The target is the MPN domain of the UPF0758 protein from Rhodobacter capsulatus, and the binder is a 75-residue minibinder.

Target sequence: VLSSWQALLDYCHTAMAHRPTEQFRVLFLDRKNLLIADEEQARGTVDHVPVYPREVVKRALELDASALILVHNHPSGDPTPSQADIAMTDQIRHAAEALGLVLHDHLVIGKGRELSFRAEGLL

Starting binder sequence: DVRRAGREVRRLIAEHDDKALYWEMVALIADMAAHQRDLEAFVRRVRRALRAAPPAERVRVVQRMAREFERRRAQ

Predicted starting complex, target first:
Amino acid sequence: VLSSWQALLDYCHTAMAHRPTEQFRVLFLDRKNLLIADEEQARGTVDHVPVYPREVVKRALELDASALILVHNHPSGDPTPSQADIAMTDQIRHAAEALGLVLHDHLVIGKGRELSFRAEGLL
Amino acid sequence: DVRRAGREVRRLIAEHDDKALYWEMVALIADMAAHQRDLEAFVRRVRRALRAAPPAERVRVVQRMAREFERRRAQ
């Protein structure tokens, strides 16, 4: 019997494995941790596309989510997070907590491998 | 702390049927929390400013505070 964790990982690999460029997605969950939405983050006004904490939190509240999981891929196949990944995750965690939301995890999807911020102690 | 700031925003919004105020407060609080400012002192400032303003002006007050924060952060 596969755990709900493995089902999540399988879902994320299926959604992200074919992506040739880096993409960020947010999984919005209800109180029972059921997935209510899976959304690619909109591009900002800068050359690269950072994830904006206020937009993530606003969207979560619009959807009546209670929790979220961040997911992005590294097309290189190496799921090791950059310092920018770590800093962005911290900003989103603080914004979410301030408004009563839980950031469950941030998953970095590589090729046949993944990294969980929570499992690595980064959350 | 950040949970208290969120509770205070939700409580104030719940006292008023004003969706625009709610979303302006959400954006402001999220930005403050993300950038690791002293959130408790900031929430106290927002509270005082909103109590001093008539209901019709409260969205503008929050918008002004948000612009001020953004300007200071950009410096």

The structures and the verdicts on binding are all computed, the verdicts being read from the predicted interfaces; nothing here is measured.

Trial 1 combines R3Q, in the binder's first helix, with A30V, in its second. Assuming the binder acquires both, the complex with the target is predicted to be much less stable. Residue 3 has no steady contact before or after. Ala30 rests on target Arg54; Val30 also reaches Pro53, Val57, Ala95 and Leu99, but binder Val26 and Ile29 lose Leu99, and Asp31 loses its packing against Arg54. The bulkier valine probably disturbs its neighbours, though the pair was not separated. The starting design remains the best design so far.

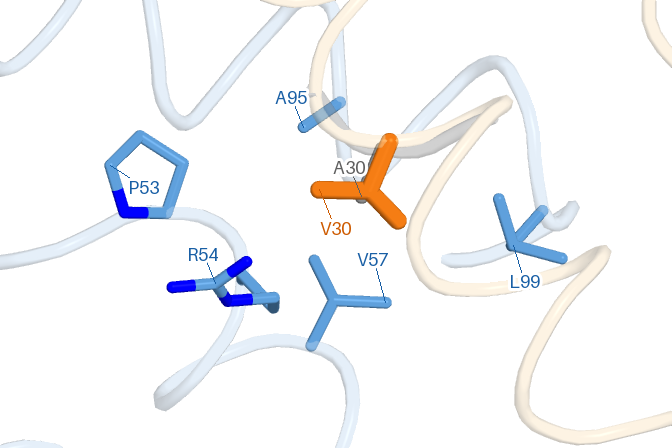
A30V in close-up, with the old side chain gray, the new one orange, and target residues Pro53, Arg54, Val57, Ala95 and Leu99 blue. Throughout, dashed lines are the polar contacts of just the one model drawn; the text goes by what most predictions agree on, which may be fewer bonds.

Trial 2 makes one mutation, A33I, in helix 2. For the binder in complex with the target, this is predicted to be a strongly affinity-reducing change. Ala33 lies lightly against target His94, Ala95 and Ala98. With isoleucine there, the model no longer places the binder with confidence, so no new contacts can be read. A likely reason is size: the larger side chain may not fit where alanine does. The mutation is dropped.

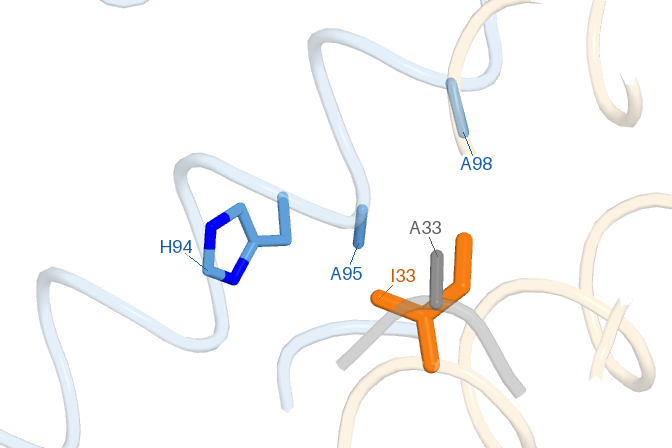
A33I in close-up, with target residues His94, Ala95 and Ala98.

Trial 3 pairs R10L, in helix 1, with L39M, in helix 3. Per the model, binding relative to the best design so far moves sharply downward. Arg10 grazes target Gly100, while Leu10 grazes Leu99 instead. Leu39 makes light contact with Ala98, which Met39 does not keep, and binder Val26 loses its packing against Leu99. The loss of nonpolar contact may explain the result, but the two mutations cannot be told apart. Neither is kept.

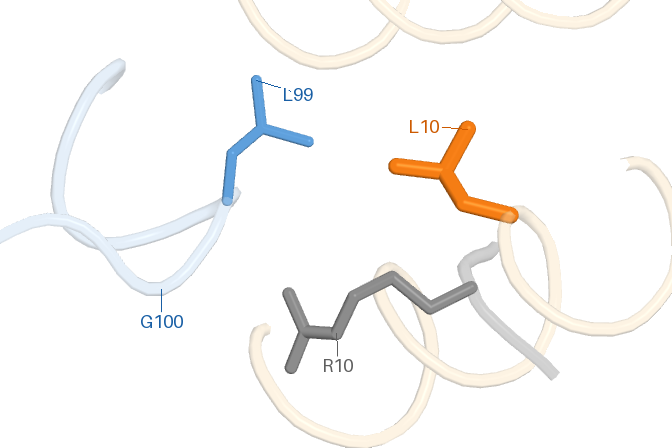
R10L in close-up, with target residues Leu99 and Gly100.

Trial 4 tests I13L, in helix 1. Assuming the binder acquires it, the complex with the target is predicted to be more stable. Ile13 has no steady contact with the target; Leu13 just reaches target Leu99. Binder Val26 gives up its own packing on that residue, so the contacts show an exchange rather than a clear gain. Leucine's differently branched side chain may simply share this nonpolar patch better. I13L is carried forward.

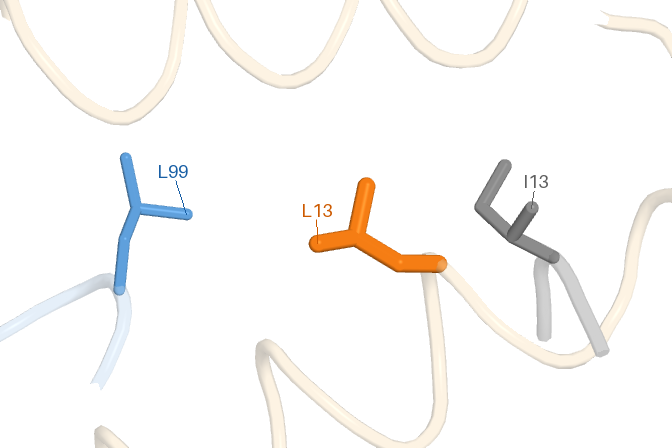
I13L in close-up, with target residue Leu99.

Trial 5 tests V46L, in helix 3. For the binder in complex with the target, this is predicted to be an affinity-neutral change. Neither side chain meets the target. Elsewhere, binder His35 gains packing against Gln91, while Gln36 loses a hydrogen bond to Asp90 and its contact with His94. These shifts may roughly offset one another. The best design so far keeps Val46.

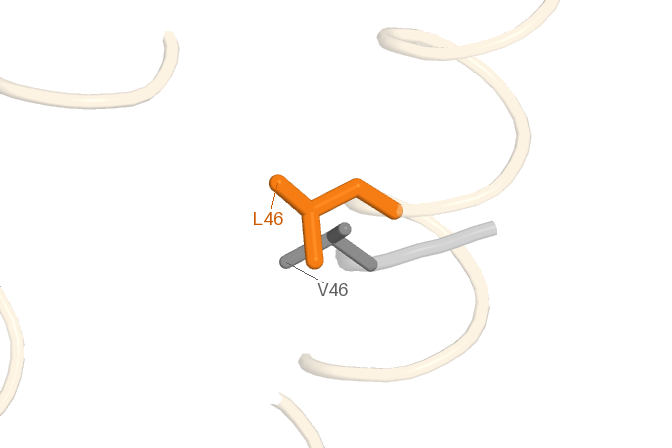
V46L in close-up; no target residue is near enough to be drawn.

Trial 6 combines G6A, in helix 1, with F42L, in helix 3. Per the model, binding relative to the best design so far moves upward. Gly6 lightly touches target Ala98; Ala6 touches both Glu97 and Ala98, still lightly. Residue 42 has no steady contact either way. Alanine generally suits a helix better than glycine, which may contribute, but the credit cannot be divided between the two. Both mutations are carried forward.

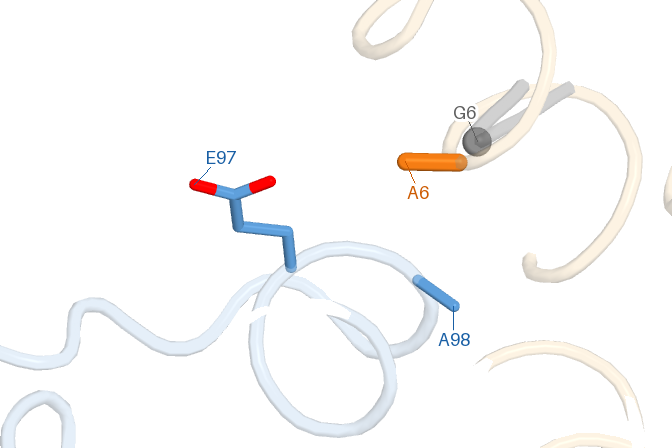
G6A in close-up, with target residues Glu97 and Ala98.

Trial 7 combines D31N and A33V, both in helix 2. Assuming the binder acquires them, the complex with the target is predicted to be much less stable. Asp31 packs against target Arg54 and forms a salt bridge with it; Ala33 sits lightly on His94, Ala95 and Ala98. The variant's placement is too uncertain to show what replaces these contacts. Asparagine lacks the negative charge that pairs with arginine, and valine is bulkier than alanine, so either could be at fault. Both are dropped.

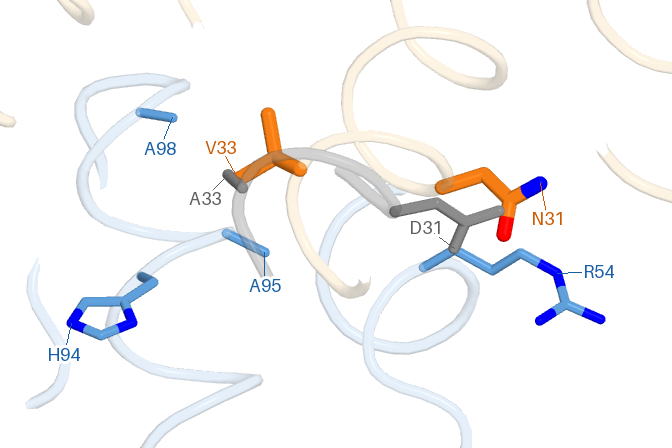
A33V and D31N in close-up, with target residues Arg54, His94, Ala95 and Ala98.

Trial 8 pairs V9I, in helix 1, with A34G, in helix 2. For the binder in complex with the target, this is predicted to be a strongly affinity-reducing combination. Val9 skims target Ala98 and Leu99; Ile9 packs more firmly against Ala98 but loses Leu99. Ala34 packs against Pro53 and Gln91, whereas Gly34 loses Pro53 and only lightly meets Gln91, His94 and Ala95. Glycine's missing side chain offers less to pack with, a plausible but unisolated cause. Neither mutation is kept.

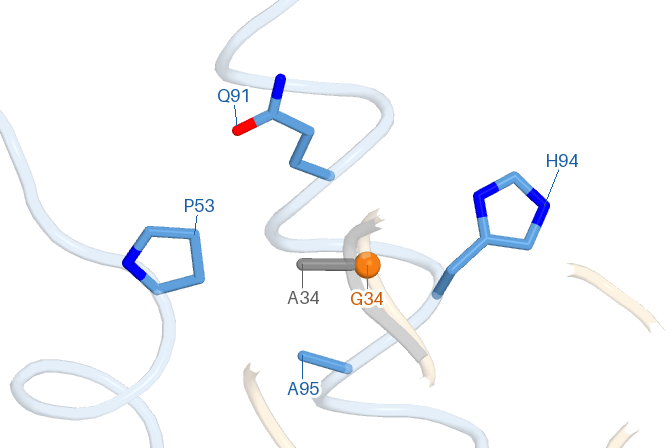
A34G in close-up, with target residues Pro53, Gln91, His94 and Ala95.

Trial 9 tests A56G, in helix 4. Per the model, binding relative to the best design so far moves neither up nor down. Neither alanine nor glycine has a steady contact with the target here. The position probably lies too far from the interface for so small a change to matter. Ala56 stays.

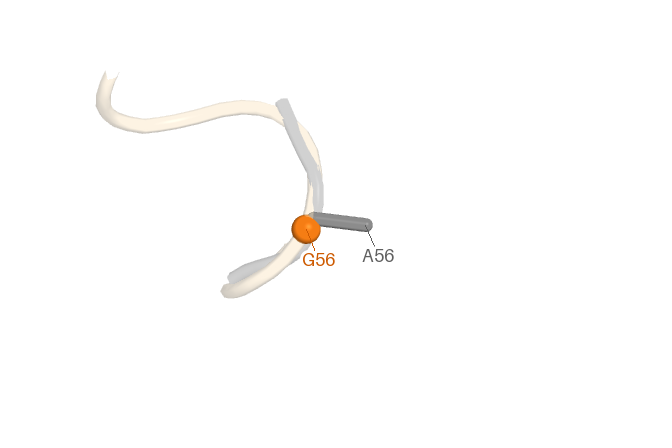
A56G in close-up; no target residue is near enough to be drawn.

Trial 10 tests A20E, in helix 2. Assuming the binder acquires it, the complex with the target is predicted to be about as stable as before. Although on the same helix as much of the interface, residue 20 has no steady target contact as alanine or as glutamate. The added negative charge apparently finds no partner on the target. The best design so far keeps Ala20.

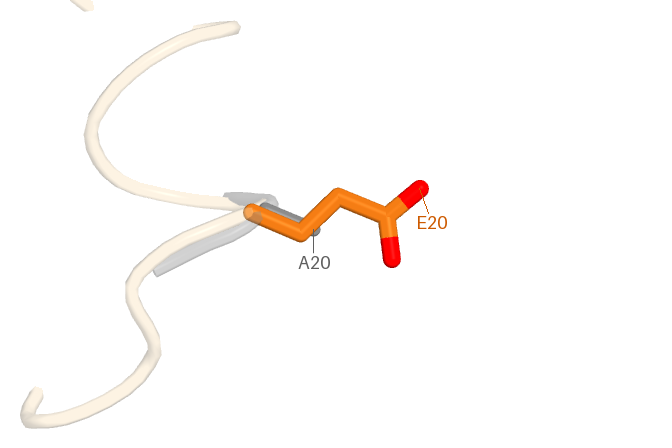
A20E in close-up; no target residue is near enough to be drawn.

Trial 11 makes four mutations: R3E in helix 1, D17E and R37G in loops, and M32V in helix 2. For the binder in complex with the target, this is predicted to be an affinity-enhancing set of changes. None of the four positions has a steady target contact before or after, so the contacts do not explain the gain. An effect on the binder's own fold or overall charge is possible, but no single mutation can be credited. All four are carried forward.

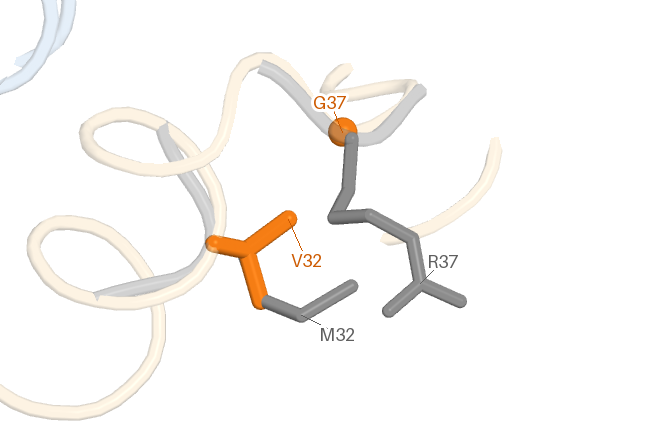
R37G and M32V in close-up; no target residue is near enough to be drawn.

Trial 12 combines A6M and V9N, in helix 1, with A27W and I29V, in helix 2. Per the model, binding relative to the best design so far moves sharply downward. Met6 and Asn9 lose the light contacts that Ala6 made with target Glu97 and Ala98, and Val9 with Ala98 and Leu99. Trp27 gains packing on Arg54, Glu55 and Lys58, and Val29 still meets Leu99. Ala30 gains Val57, but Leu39 loses Ala98, and binder Arg73 comes near Arg54, a like charge. New tryptophan contacts evidently do not offset the rest. None of the four is kept.

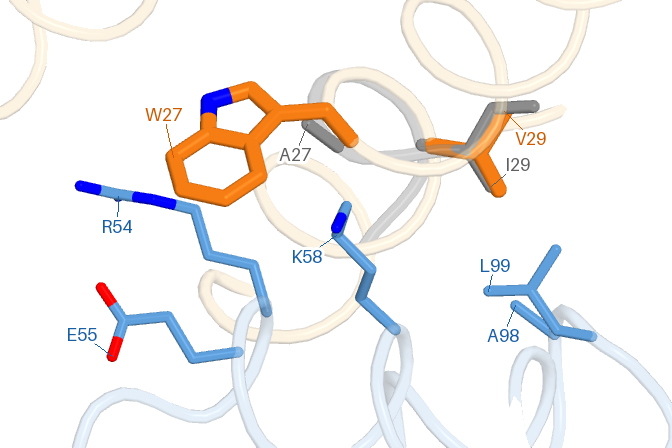
A27W and I29V in close-up, with target residues Arg54, Glu55, Lys58, Ala98 and Leu99.

Trial 13 combines V2I in helix 1, W23F and A30L in helix 2, and V46I in helix 3. Assuming the binder acquires all four, the complex with the target is predicted to be much less stable. Trp23 packs against target Lys58, Leu61 and Glu62, Ala30 against Arg54, and Val2 lightly against Glu97; Val46 touches nothing. The variant has no reliable placement. Phenylalanine's smaller ring and leucine's added bulk are both suspects, but neither is isolated. All four are dropped.

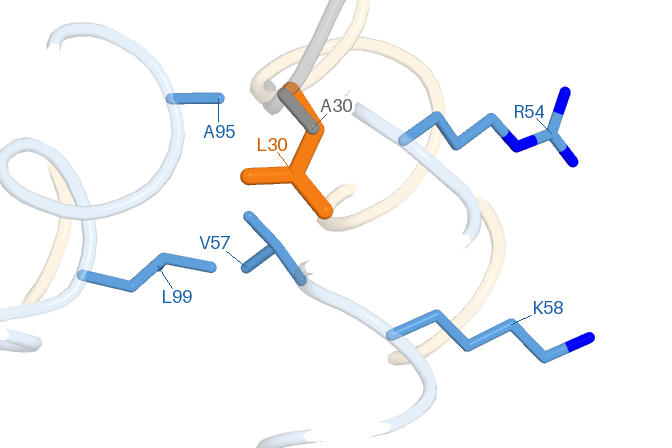
A30L in close-up, with target residues Arg54, Val57, Lys58, Ala95 and Leu99.

Trial 14 combines V2M, in helix 1, with A30G, A33E and A34D, in helix 2. For the binder in complex with the target, this is predicted to be a strongly affinity-reducing combination. The alanines at 30, 33 and 34 line the interface, meeting Arg54, then His94, Ala95 and Ala98, then Pro53 and Gln91. Again the model cannot settle the variant's pose. Charged side chains at 33 and 34 probably suit these close, partly nonpolar surroundings poorly, though the blame is shared. None is kept.

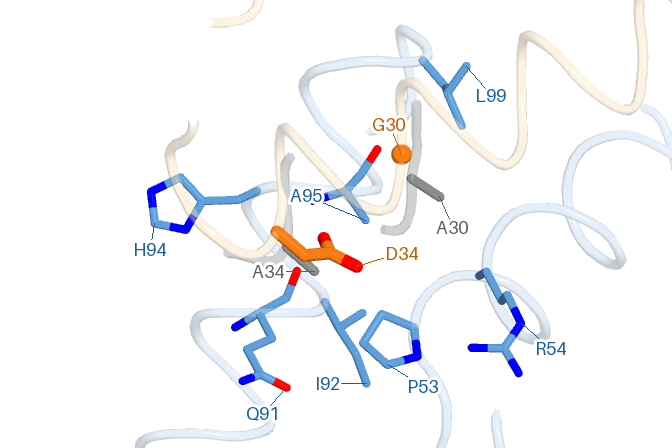
A34D and A30G in close-up, the variant laid onto the earlier design's pose, with target residues Pro53, Arg54, Gln91, Ile92, His94, Ala95 and Leu99.

Trial 15 tests V2T, in helix 1. Per the model, binding relative to the best design so far moves neither up nor down. Val2 lightly touches target Glu97, and Thr2 packs against it more closely. The two side chains are similar in size, and the closer contact seems to add little at this edge of the interface. Val2 stays.

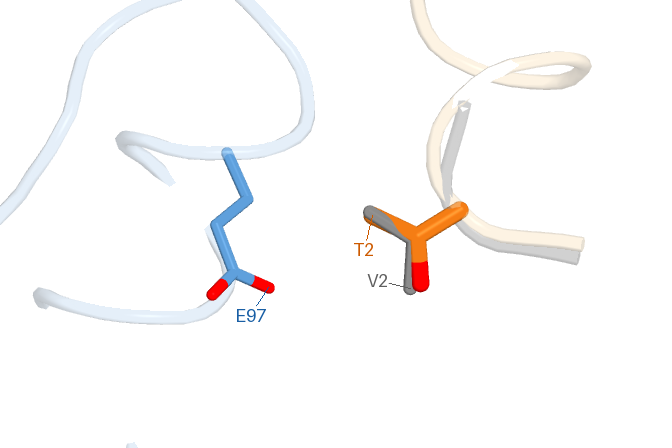
V2T in close-up, with target residue Glu97.

Trial 16 combines V9W in helix 1, I29L and D31Q in helix 2, and Q36T in a loop. Assuming the binder acquires all four, the complex with the target is predicted to be much less stable. Ile29 packs on target Leu99, Asp31 pairs with Arg54, Gln36 rests on His94, and Val9 skims Ala98 and Leu99. No dependable pose shows what follows. Glutamine cannot supply aspartate's charge, one likely factor among four. All are dropped.

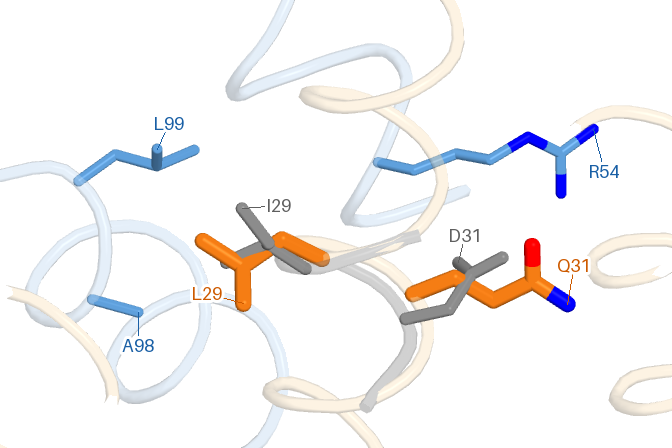
I29L and D31Q in close-up, with target residues Arg54, Ala98 and Leu99.

Trial 17 tests A6S, in helix 1. For the binder in complex with the target, this is predicted to be an affinity-neutral change. Ala6 lightly touches target Glu97 and Ala98. Ser6 packs against Ala98, and its side chain hydrogen-bonds to the backbone of Glu97, Ala98 and Gly100. The cost of drawing a polar group away from water may cancel that benefit. Ala6 stays.

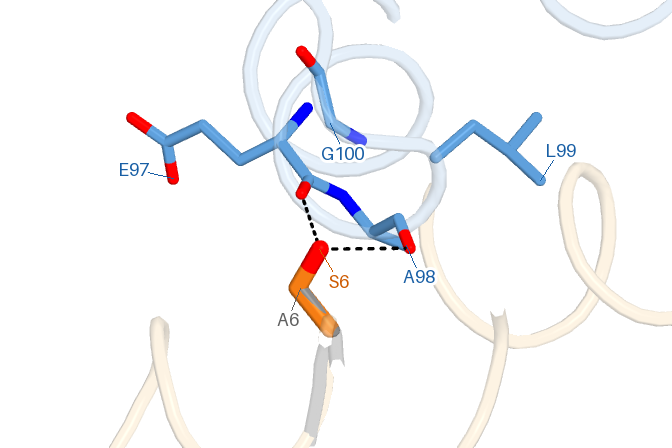
A6S in close-up, with target residues Glu97, Ala98, Leu99 and Gly100.

The best design overall is the one from trial 11, carrying I13L, G6A, F42L, R3E, D17E, M32V and R37G. It is predicted to bind far better than the starting design.

Final binder sequence: DVERAAREVRRLLAEHEDKALYWEMVALIADVAAHQGDLEALVRRVRRALRAAPPAERVRVVQRMAREFERRRAQ

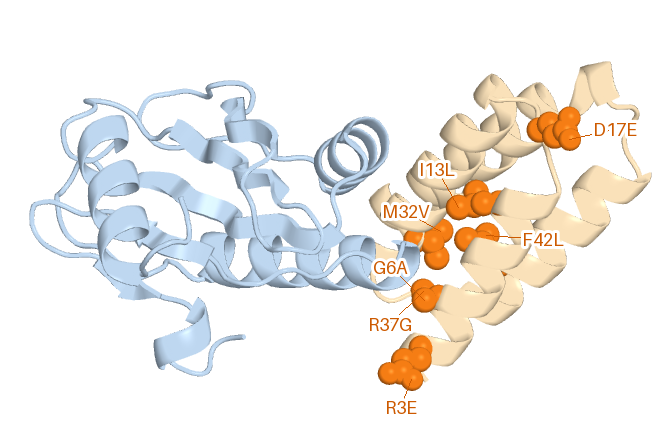
The whole final complex, with the target pale blue, the binder pale orange, and the side chains that differ from the start shown as orange spheres.

For this target, the predictions favor a binder whose second helix carries most of the interface. Trp23 offers a broad aromatic surface to Lys58, Leu61 and Glu62, while Val26 and Ile29 give nonpolar packing against Leu61 and Leu99. Asp31 supplies a negative charge for Arg54; both neutral replacements fell in losing combinations. Nearby, Leu39 meets Ala98 and Gln36 meets His94.

Small side chains appear to matter at 30, 33 and 34. The clearest evidence is at 33, where isoleucine alone was predicted to be harmful; valine and glutamate failed only in company. At 30, valine, leucine and glycine all failed in combinations, as did glycine and aspartate at 34, so alanine is the safer choice at both, not a proven need.

Position 6 accepts alanine or serine, and position 2 valine or threonine, with no predicted difference. Away from the interface, single changes at 20, 46 and 56 made little difference, yet the four contact-free mutations of trial 11 together helped. The predictions therefore favor keeping the helix 2 contacts intact, avoiding added bulk at Ala33, and not assuming that more contacts mean better binding.